# Designing a minibinder for a ribosomal protein acetyltransferase

The target is [ribosomal protein bS18]-alanine N-acetyltransferase from Gammaproteobacteria. The site is a surface of strands and adjoining loops that mixes nonpolar, polar and charged side chains.

Target sequence: MIRAAQQSDLEAIMQVEQAAHSHPWAASIMQRYLEKPDVCWVLEYQQRVVAHAVVSVIADQAELLTIAVHPDYQGQGFGKQMAQQVIAVANAASAEQLFLEVRESNASAIALYELLGFCETGRRRNYYPTSGGREDALLFALPLL

Starting binder, 63 residues: QTRVRALERKIDGGRKTIFFFIRDDRVISLVLNENDRPYFDRPYLKKYKGMTEEQAIEAAERQ

Predicted complex (target, then binder):
């Protein structure tokens, strides 16, 4: 079940964020987004938060700022469900385009975004840190409505 | 199915890439990218929305 996140979800969200990302957000940053209505979303599975996403809509453009599925729950379609919820939120807020950035090495996320209709609209060289250097970000956009 | 056609141009004194989103041979939306920063601009879309891909490319090349 996907629902809007609450401040009481912060610890559970941070456990997912820290397990899923090599460079997770700080809790203070996540807390600031939790203060905003309809920005942070969680997926509950068996009474546990197993995924989250943060989507920001300003005027006519939306951005998926972060999305994570706990590693123990990946491969079960939860990432697709979260991404579909983000698209629904952006549409409900009347955004015209939804933007995101993704590591070029993240083949599974790229495949999911392409399946959902996102198209590449740029690239930032050496944007993301890695253990041995840096890698590019792919910039994707989805026209809405 | 939506596809993208990219065109690099010098527009309004800056270098931009226009990403035309095309469905049924018509421009339905676009994204501008300047200095690796993609953005949506509704006034700019109005210039091209509804054009065929060929018309949009010709119009953009005359800028």
């Amino acid at each position: 079940m996907i629902r809007a996140a609450q401040q009481s979800d912060l610890e559970a969200i941070m456990q997912v964020e820290q397990a899923a990302h090599s460079h997770p957000w700080a809790a203070s940053i996540m807390q600031r987004y939790l203060e905003k209505p309809d920005v942070c979303w969680v997926l509950e599975y068996q009474q546990r938060v197993v995924a989250h996403a943060v989507v920001s809509v300003i005027a006519d453009q939306a951005e998926l700022l972060t999305i994570a599925v706990h590693p123990d729950y990946q491969g079960q379609g939860f990432g697709k469900q979260m991404a579909q919820q983000v698209i629904a939120v952006a549409n409900a807020a009347s955004a015209e385009q939804l933007f995101l950035e993704v590591r070029e090495s993240n083949a599974s996320a790229i495949a999911l975004y392409e399946l959902l209709g996102f198209c590449e609209t740029g690239r930032r060289r050496n944007y993301y840190p890695t253990s041995g250097g840096r890698e590019d970000a792919l910039l994707f956009a989805l026209p809405l409505l | 199915q939506t596809r993208v056609r990219a065109l690099e141009r010098k527009i309004d004194g800056g270098r931009k890439t226009i990403f035309f989103f095309i469905r049924d041979d018509r421009v339905i939306s676009l994204v501008l990218n300047e200095n690796d920063r993609p953005y949506f601009d509704r006034p700019y879309l109005k210039k091209y929305k509804g054009m065929t891909e060929e018309q949009a490319i010709e119009a953009a090349e005359r800028q």

Every structure and binding outcome here comes from computation, with no experimental measurement behind it. Target residues are labelled as such; all others are the binder's.

## Candidate 1

Problem: What does S29L+D36Q do to the starting design?

Solution: Predicted binding is greatly reduced, and the binder has no reliable placement. On strand 3, S29 hydrogen-bonds to target Q97, which leucine's side chain cannot do. Loop residue D36 bonds to target R124 through its backbone, so the serine seems the likelier loss, though neither substitution is isolated.

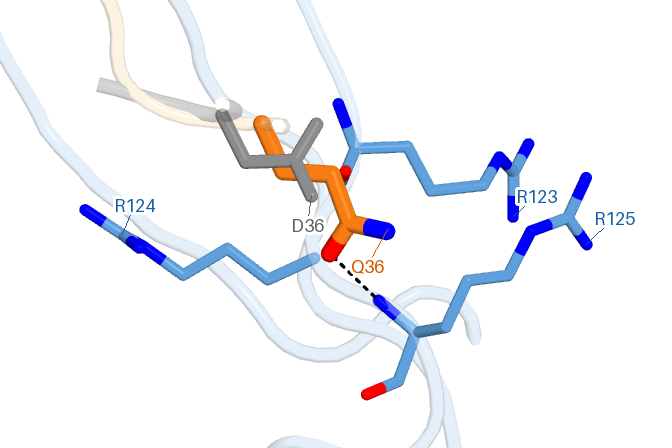
D36Q near target R123, R124 and R125, with the old side chain gray, the new one orange and target residues blue. Each close-up shows one of several predicted models, with close polar atoms joined by dashes; the text goes by what most predictions agree on, which may be fewer bonds.

## Candidate 2

Problem: How does the starting design respond to F21L+F40D?

Solution: The candidate is far inferior by the score, with no dependable complex. F21 on strand 2 covers target C119, T121, A141 and P143, while loop residue F40 lies against target D60, E96, Q97 and F99. Aspartate at 40 would replace a broad ring with a negative charge beside two acids, probably a poor match.

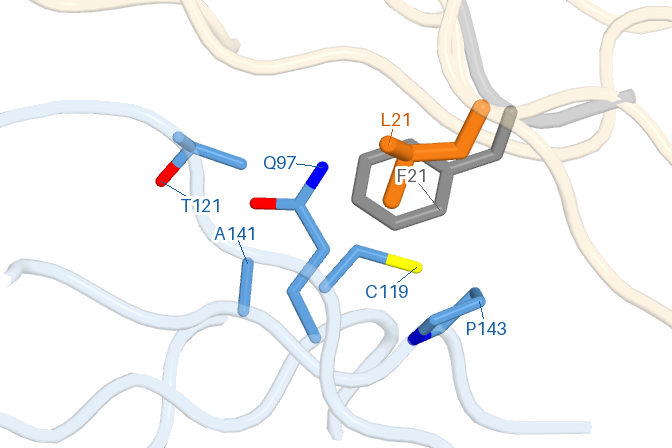
F21L beside target C119, T121, A141 and P143.

## Candidate 3

Problem: What follows from F19Y+D36G?

Solution: Predicted binding is improved, making this the best design so far. Tyrosine on strand 2 preserves the ring contact with target T121, and glycine keeps the backbone hydrogen bond to target R124. R37 no longer sits close to that arginine, so a more flexible loop may ease repulsion, although either substitution could be responsible.

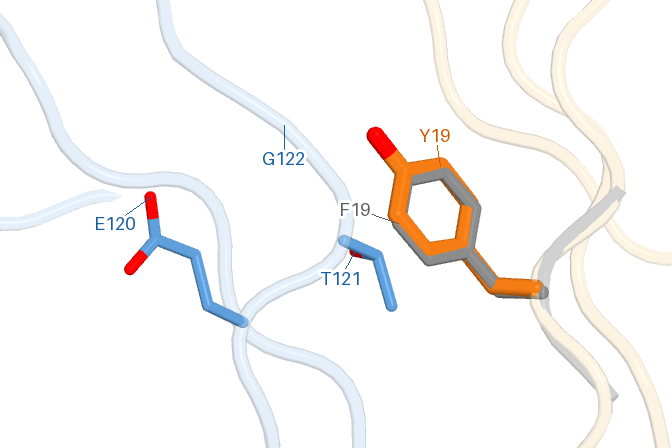
F19Y beside target E120, T121 and G122.

## Candidate 4

Problem: With Y19 and G36 carried forward, what does V4A+P38Q+L45A do?

Solution: The result is superior by the score and becomes the best design so far. On strand 4, Q38 retains proline's packing against target F99 and L139. It adds hydrogen bonds to target T121 and the backbone of target L100 and F140, as suits an amide that both donates and accepts.

A4 on strand 1 still touches target C119, and position 45 in the helix has no lasting target contact either way. The new bonds are the likeliest explanation, but the three substitutions arrive together.

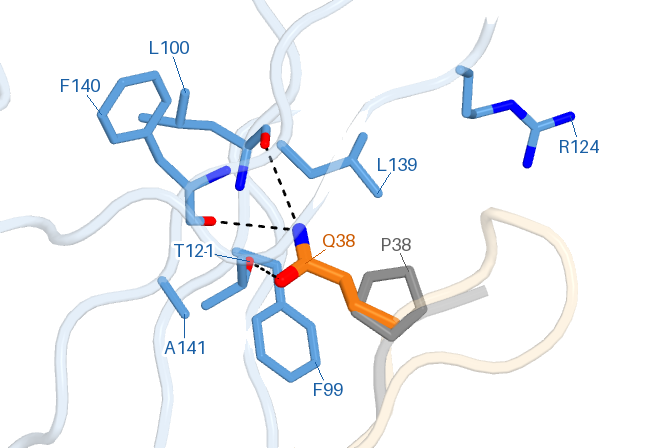
P38Q among target F99, L100, T121, L139 and F140.

## Candidate 5

Problem: Building on candidate 4, how does R23Q+Q38Y+R42L fare?

Solution: Predicted binding is sharply reduced, and no trustworthy arrangement emerges. R23 only grazes target L145. More plausibly, the harm comes from bulky tyrosine disrupting Q38's hydrogen bonds, or leucine removing the salt bridge from helix residue R42 to target E96.

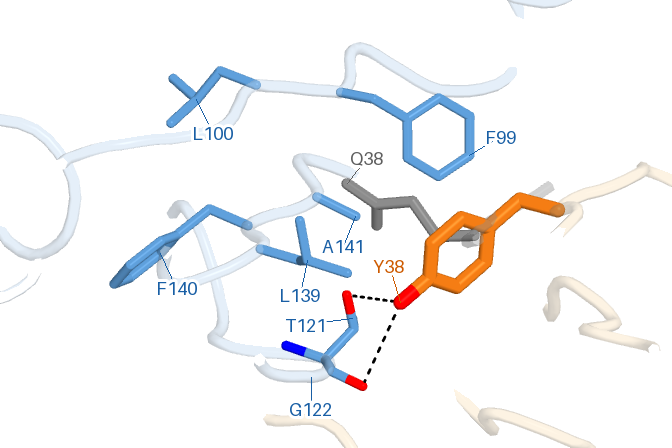
Q38Y among target F99, L100, T121 and F140.

## Candidate 6

Problem: What happens with V31W+Q38Y?

Solution: By the score, the pair is far inferior, leaving the binder's position uncertain. V31 on strand 3 fits against target Q97, F99 and T121, and Q38 also contacts the last two. Two large rings may overcrowd this shared space.

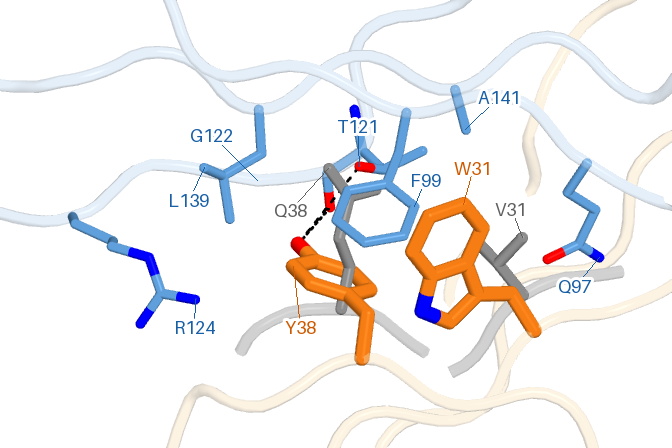
V31W+Q38Y near target Q97, F99, T121 and L139.

## Candidate 7

Problem: Does A4L+L30Q change the prediction?

Solution: Predicted binding is reduced. Position 4 still meets target C119, and position 30 still only brushes target Q97, but F21 loses contact with target T121. The larger L4 may nudge the neighboring packing, or Q30 may alter strand 3.

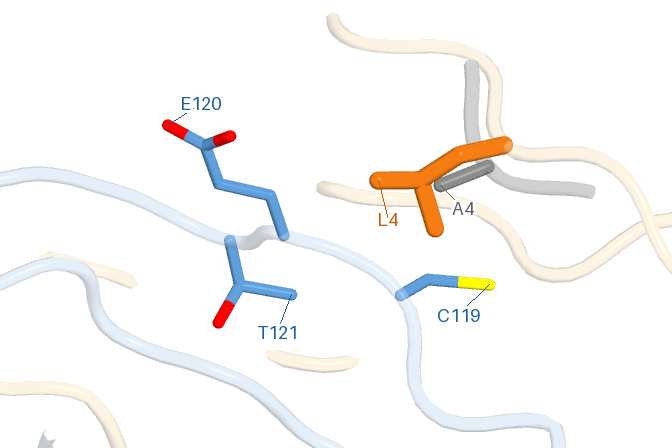
A4L beside target C119, E120 and T121.

## Candidate 8

Problem: How does Y19F+Q38S compare with the best design so far?

Solution: It is inferior by the score. F19 still touches target T121. Serine hydrogen-bonds to that threonine and touches target F99, but seems too short to keep glutamine's contacts with target L100, L139 and F140. Elsewhere, F40 gains contact with target F99 while F21 loses target T121. Removing Y19's hydroxyl may also matter.

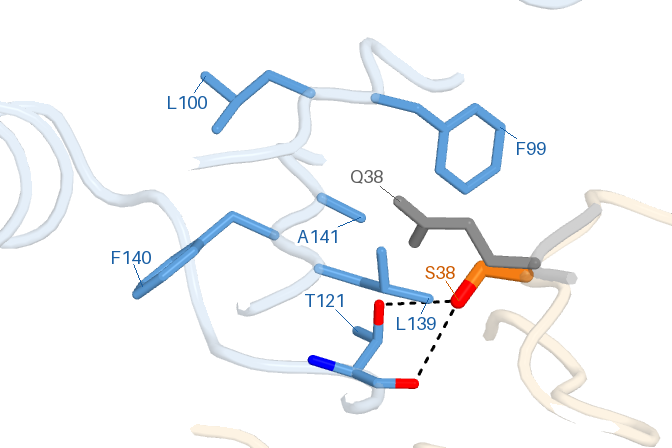
Q38S among target F99, L100, T121, L139 and F140.

## Candidate 9

Problem: What is the effect of R23P+R37P?

Solution: Predicted binding is much reduced, without a credible bound position. R23 scarcely reaches target L145, and in the best design so far R37 is again near the like charge of target R124. Neither contact looks valuable, but proline lacks a backbone NH and probably distorts strands 2 and 4.

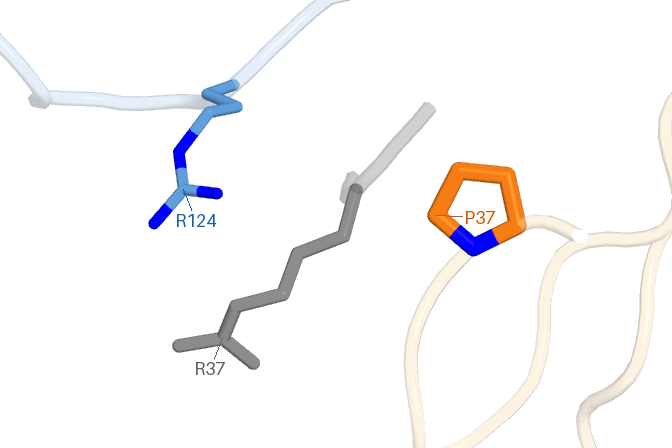
R37P near target R124, with the variant overlaid on the earlier design's pose.

## Candidate 10

Problem: Where does A4V+R37E leave the design?

Solution: Predicted binding is essentially unchanged, so candidate 4 stays. Valine touches target C119 as alanine does, and E37 replaces the like-charge pairing with a salt bridge to target R124. The contacts do not explain why this brings no gain.

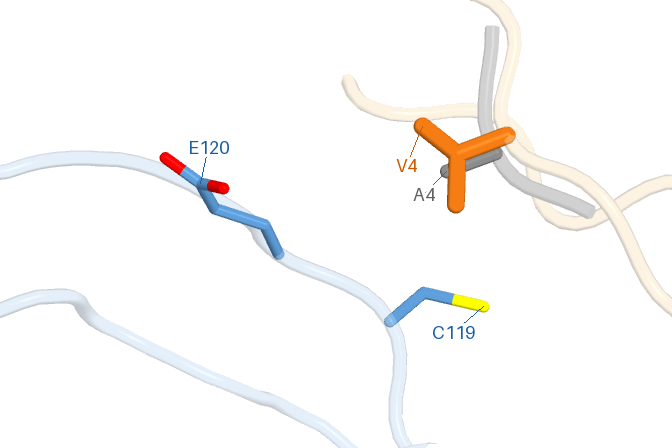
A4V beside target C119 and E120.

## Candidate 11

Problem: What comes of A4G+F21D+Q38E?

Solution: This candidate is far inferior by the score and cannot be placed reliably. Glycine removes the side chain touching target C119, and aspartate puts charge where F21 meets nonpolar target A141 and P143. Glutamate has glutamine's shape but lacks its hydrogen-bond donor. Any of these could contribute.

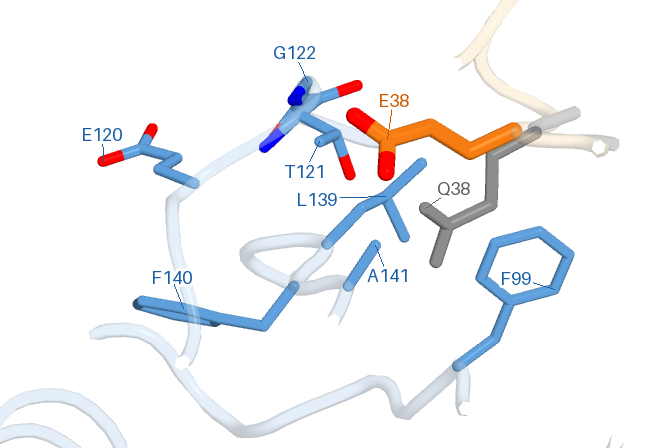
Q38E near target F99, T121, L139 and F140, with the variant overlaid on the earlier design's pose.

## Candidate 12

Problem: How does the design take Y19H+Q38Y?

Solution: Predicted binding is greatly reduced, with no convincing complex. Histidine changes the ring that meets target T121, and tyrosine replaces Q38's hydrogen-bonding amide. Q38Y has now fared badly with three different sets of partners, suggesting a poor fit without isolating it.

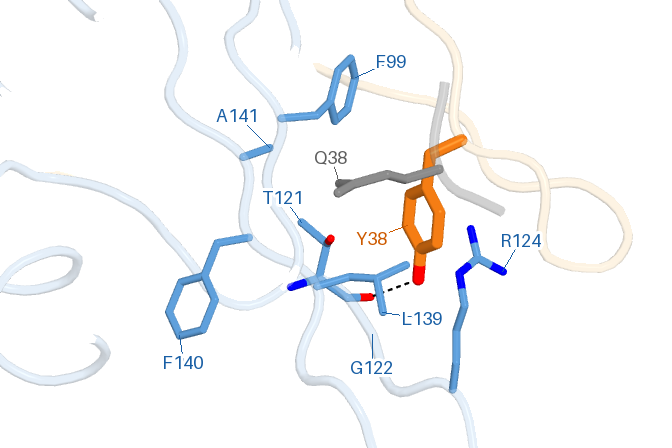
Q38Y near target F99, T121, L139 and F140.

## Candidate 13

Problem: What does Y19T+G36S produce?

Solution: The design is far inferior by the score, despite new contacts. T19 still touches target T121. S36 keeps the backbone bond to target R124, packs against it and bonds to the backbone of target R123.

Meanwhile, A6 replaces A4 against target C119, R3 bonds to the backbone of target E114, and F21 loses target T121. This suggests an unfavorable shift of the binder's sheet.

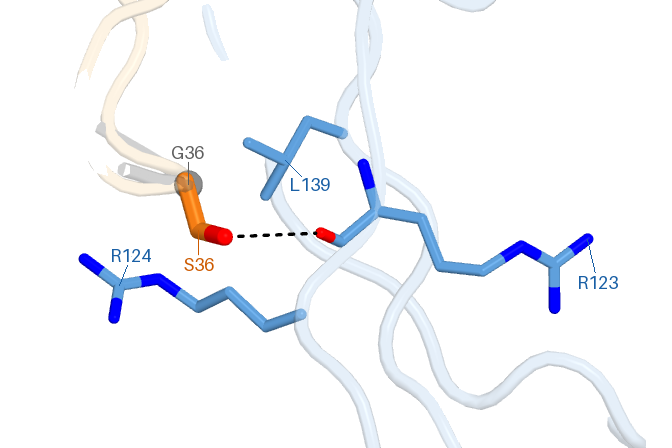
G36S near target R123, R124 and L139.

## Candidate 14

Problem: What is predicted for F21Q+F40Y?

Solution: Predicted binding is about unchanged, and neither substitution is kept. Q21 retains only target P143 among the ring's packing partners, but gains a hydrogen bond to target Q97. Y40 preserves packing against target D60, E96 and Q97 and the backbone bond to target Q61, adding a hydrogen bond to target E96. The new bonds may offset the lost packing.

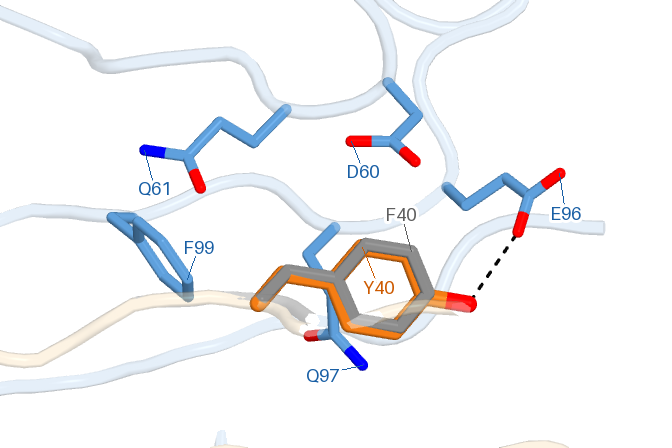
F40Y among target D60, Q61, E96 and Q97.

## Candidate 15

Problem: How does F21L+R23Y+L30P perform?

Solution: Predicted binding is reduced. L21 reaches target C119 and P143 but loses target T121 and A141, and Y23 makes no persistent contact. P30 gains a backbone bond to target Q97.

R3 and V31 pick up contacts, but packing is lost between A4 and target C119, V31 and target Q97, and Q38 and target L139. The smaller leucine or the proline within a strand may be reseating the sheet.

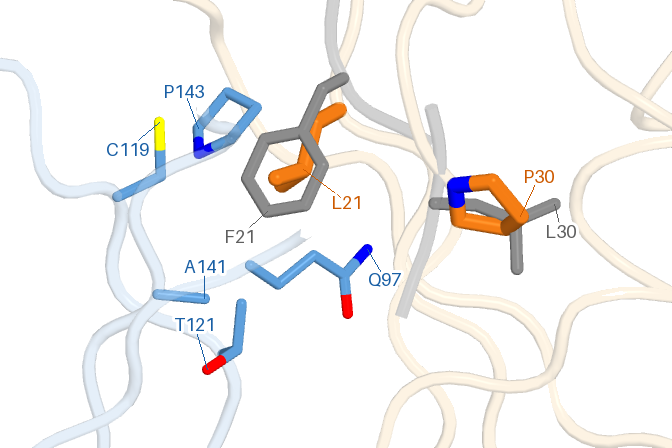
F21L+L30P near target Q97, C119, T121, A141 and P143.

## Candidate 16

Problem: What results from S29R+Y39R+R42V?

Solution: Predicted binding is severely reduced, and the binding geometry is unresolved. Y39 only skims target Q61 and F99. Likelier causes are the long arginine replacing S29, which bonds to target Q97, and valine removing R42's salt bridge to target E96.

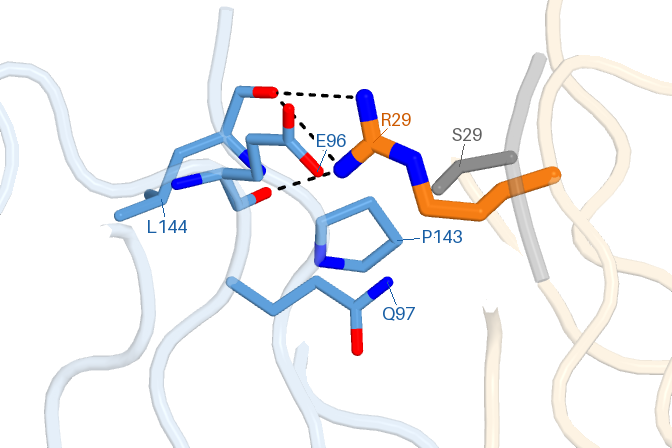
S29R near target E96, Q97, P143 and L144.

## The resulting design

Candidate 4 is the best overall, carrying V4A+F19Y+D36G+P38Q+L45A. Its predicted binding is improved over the start, and its interface is modelled with confidence.

Final sequence: QTRARALERKIDGGRKTIYFFIRDDRVISLVLNENGRQYFDRPYAKKYKGMTEEQAIEAAERQ

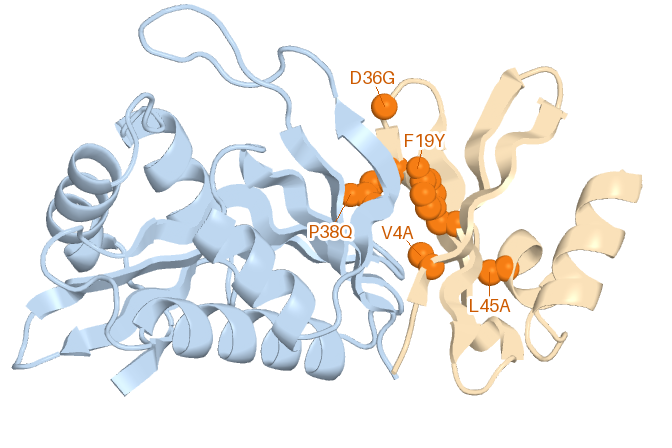
The final complex, with the target pale blue, the binder pale orange and side chains that differ from the start as orange spheres.

## What this target wants

The predictions favor glutamine at 38, packing against target F99 and L139 while hydrogen-bonding to target L100, T121 and F140. Around it they favor a largely nonpolar sheet face: alanine or valine at 4, tyrosine at 19, and F21, I28 and V31. Glutamine at 21 is tolerated alongside Y40.

At the edges, the favored design uses S29 to bond with target Q97, N33 with the backbone of target T121, and the G36 backbone with target R124. An aromatic ring at 40 and a positive R42 meet the acidic loops, while reversing the charge at 37 shows no clear benefit.

Although substitutions are only tested in combination, the predictions argue against tyrosine, serine or glutamate at 38, bulk at 29 or 31, aspartate at 21 or 40, losing R42, and new prolines within strands.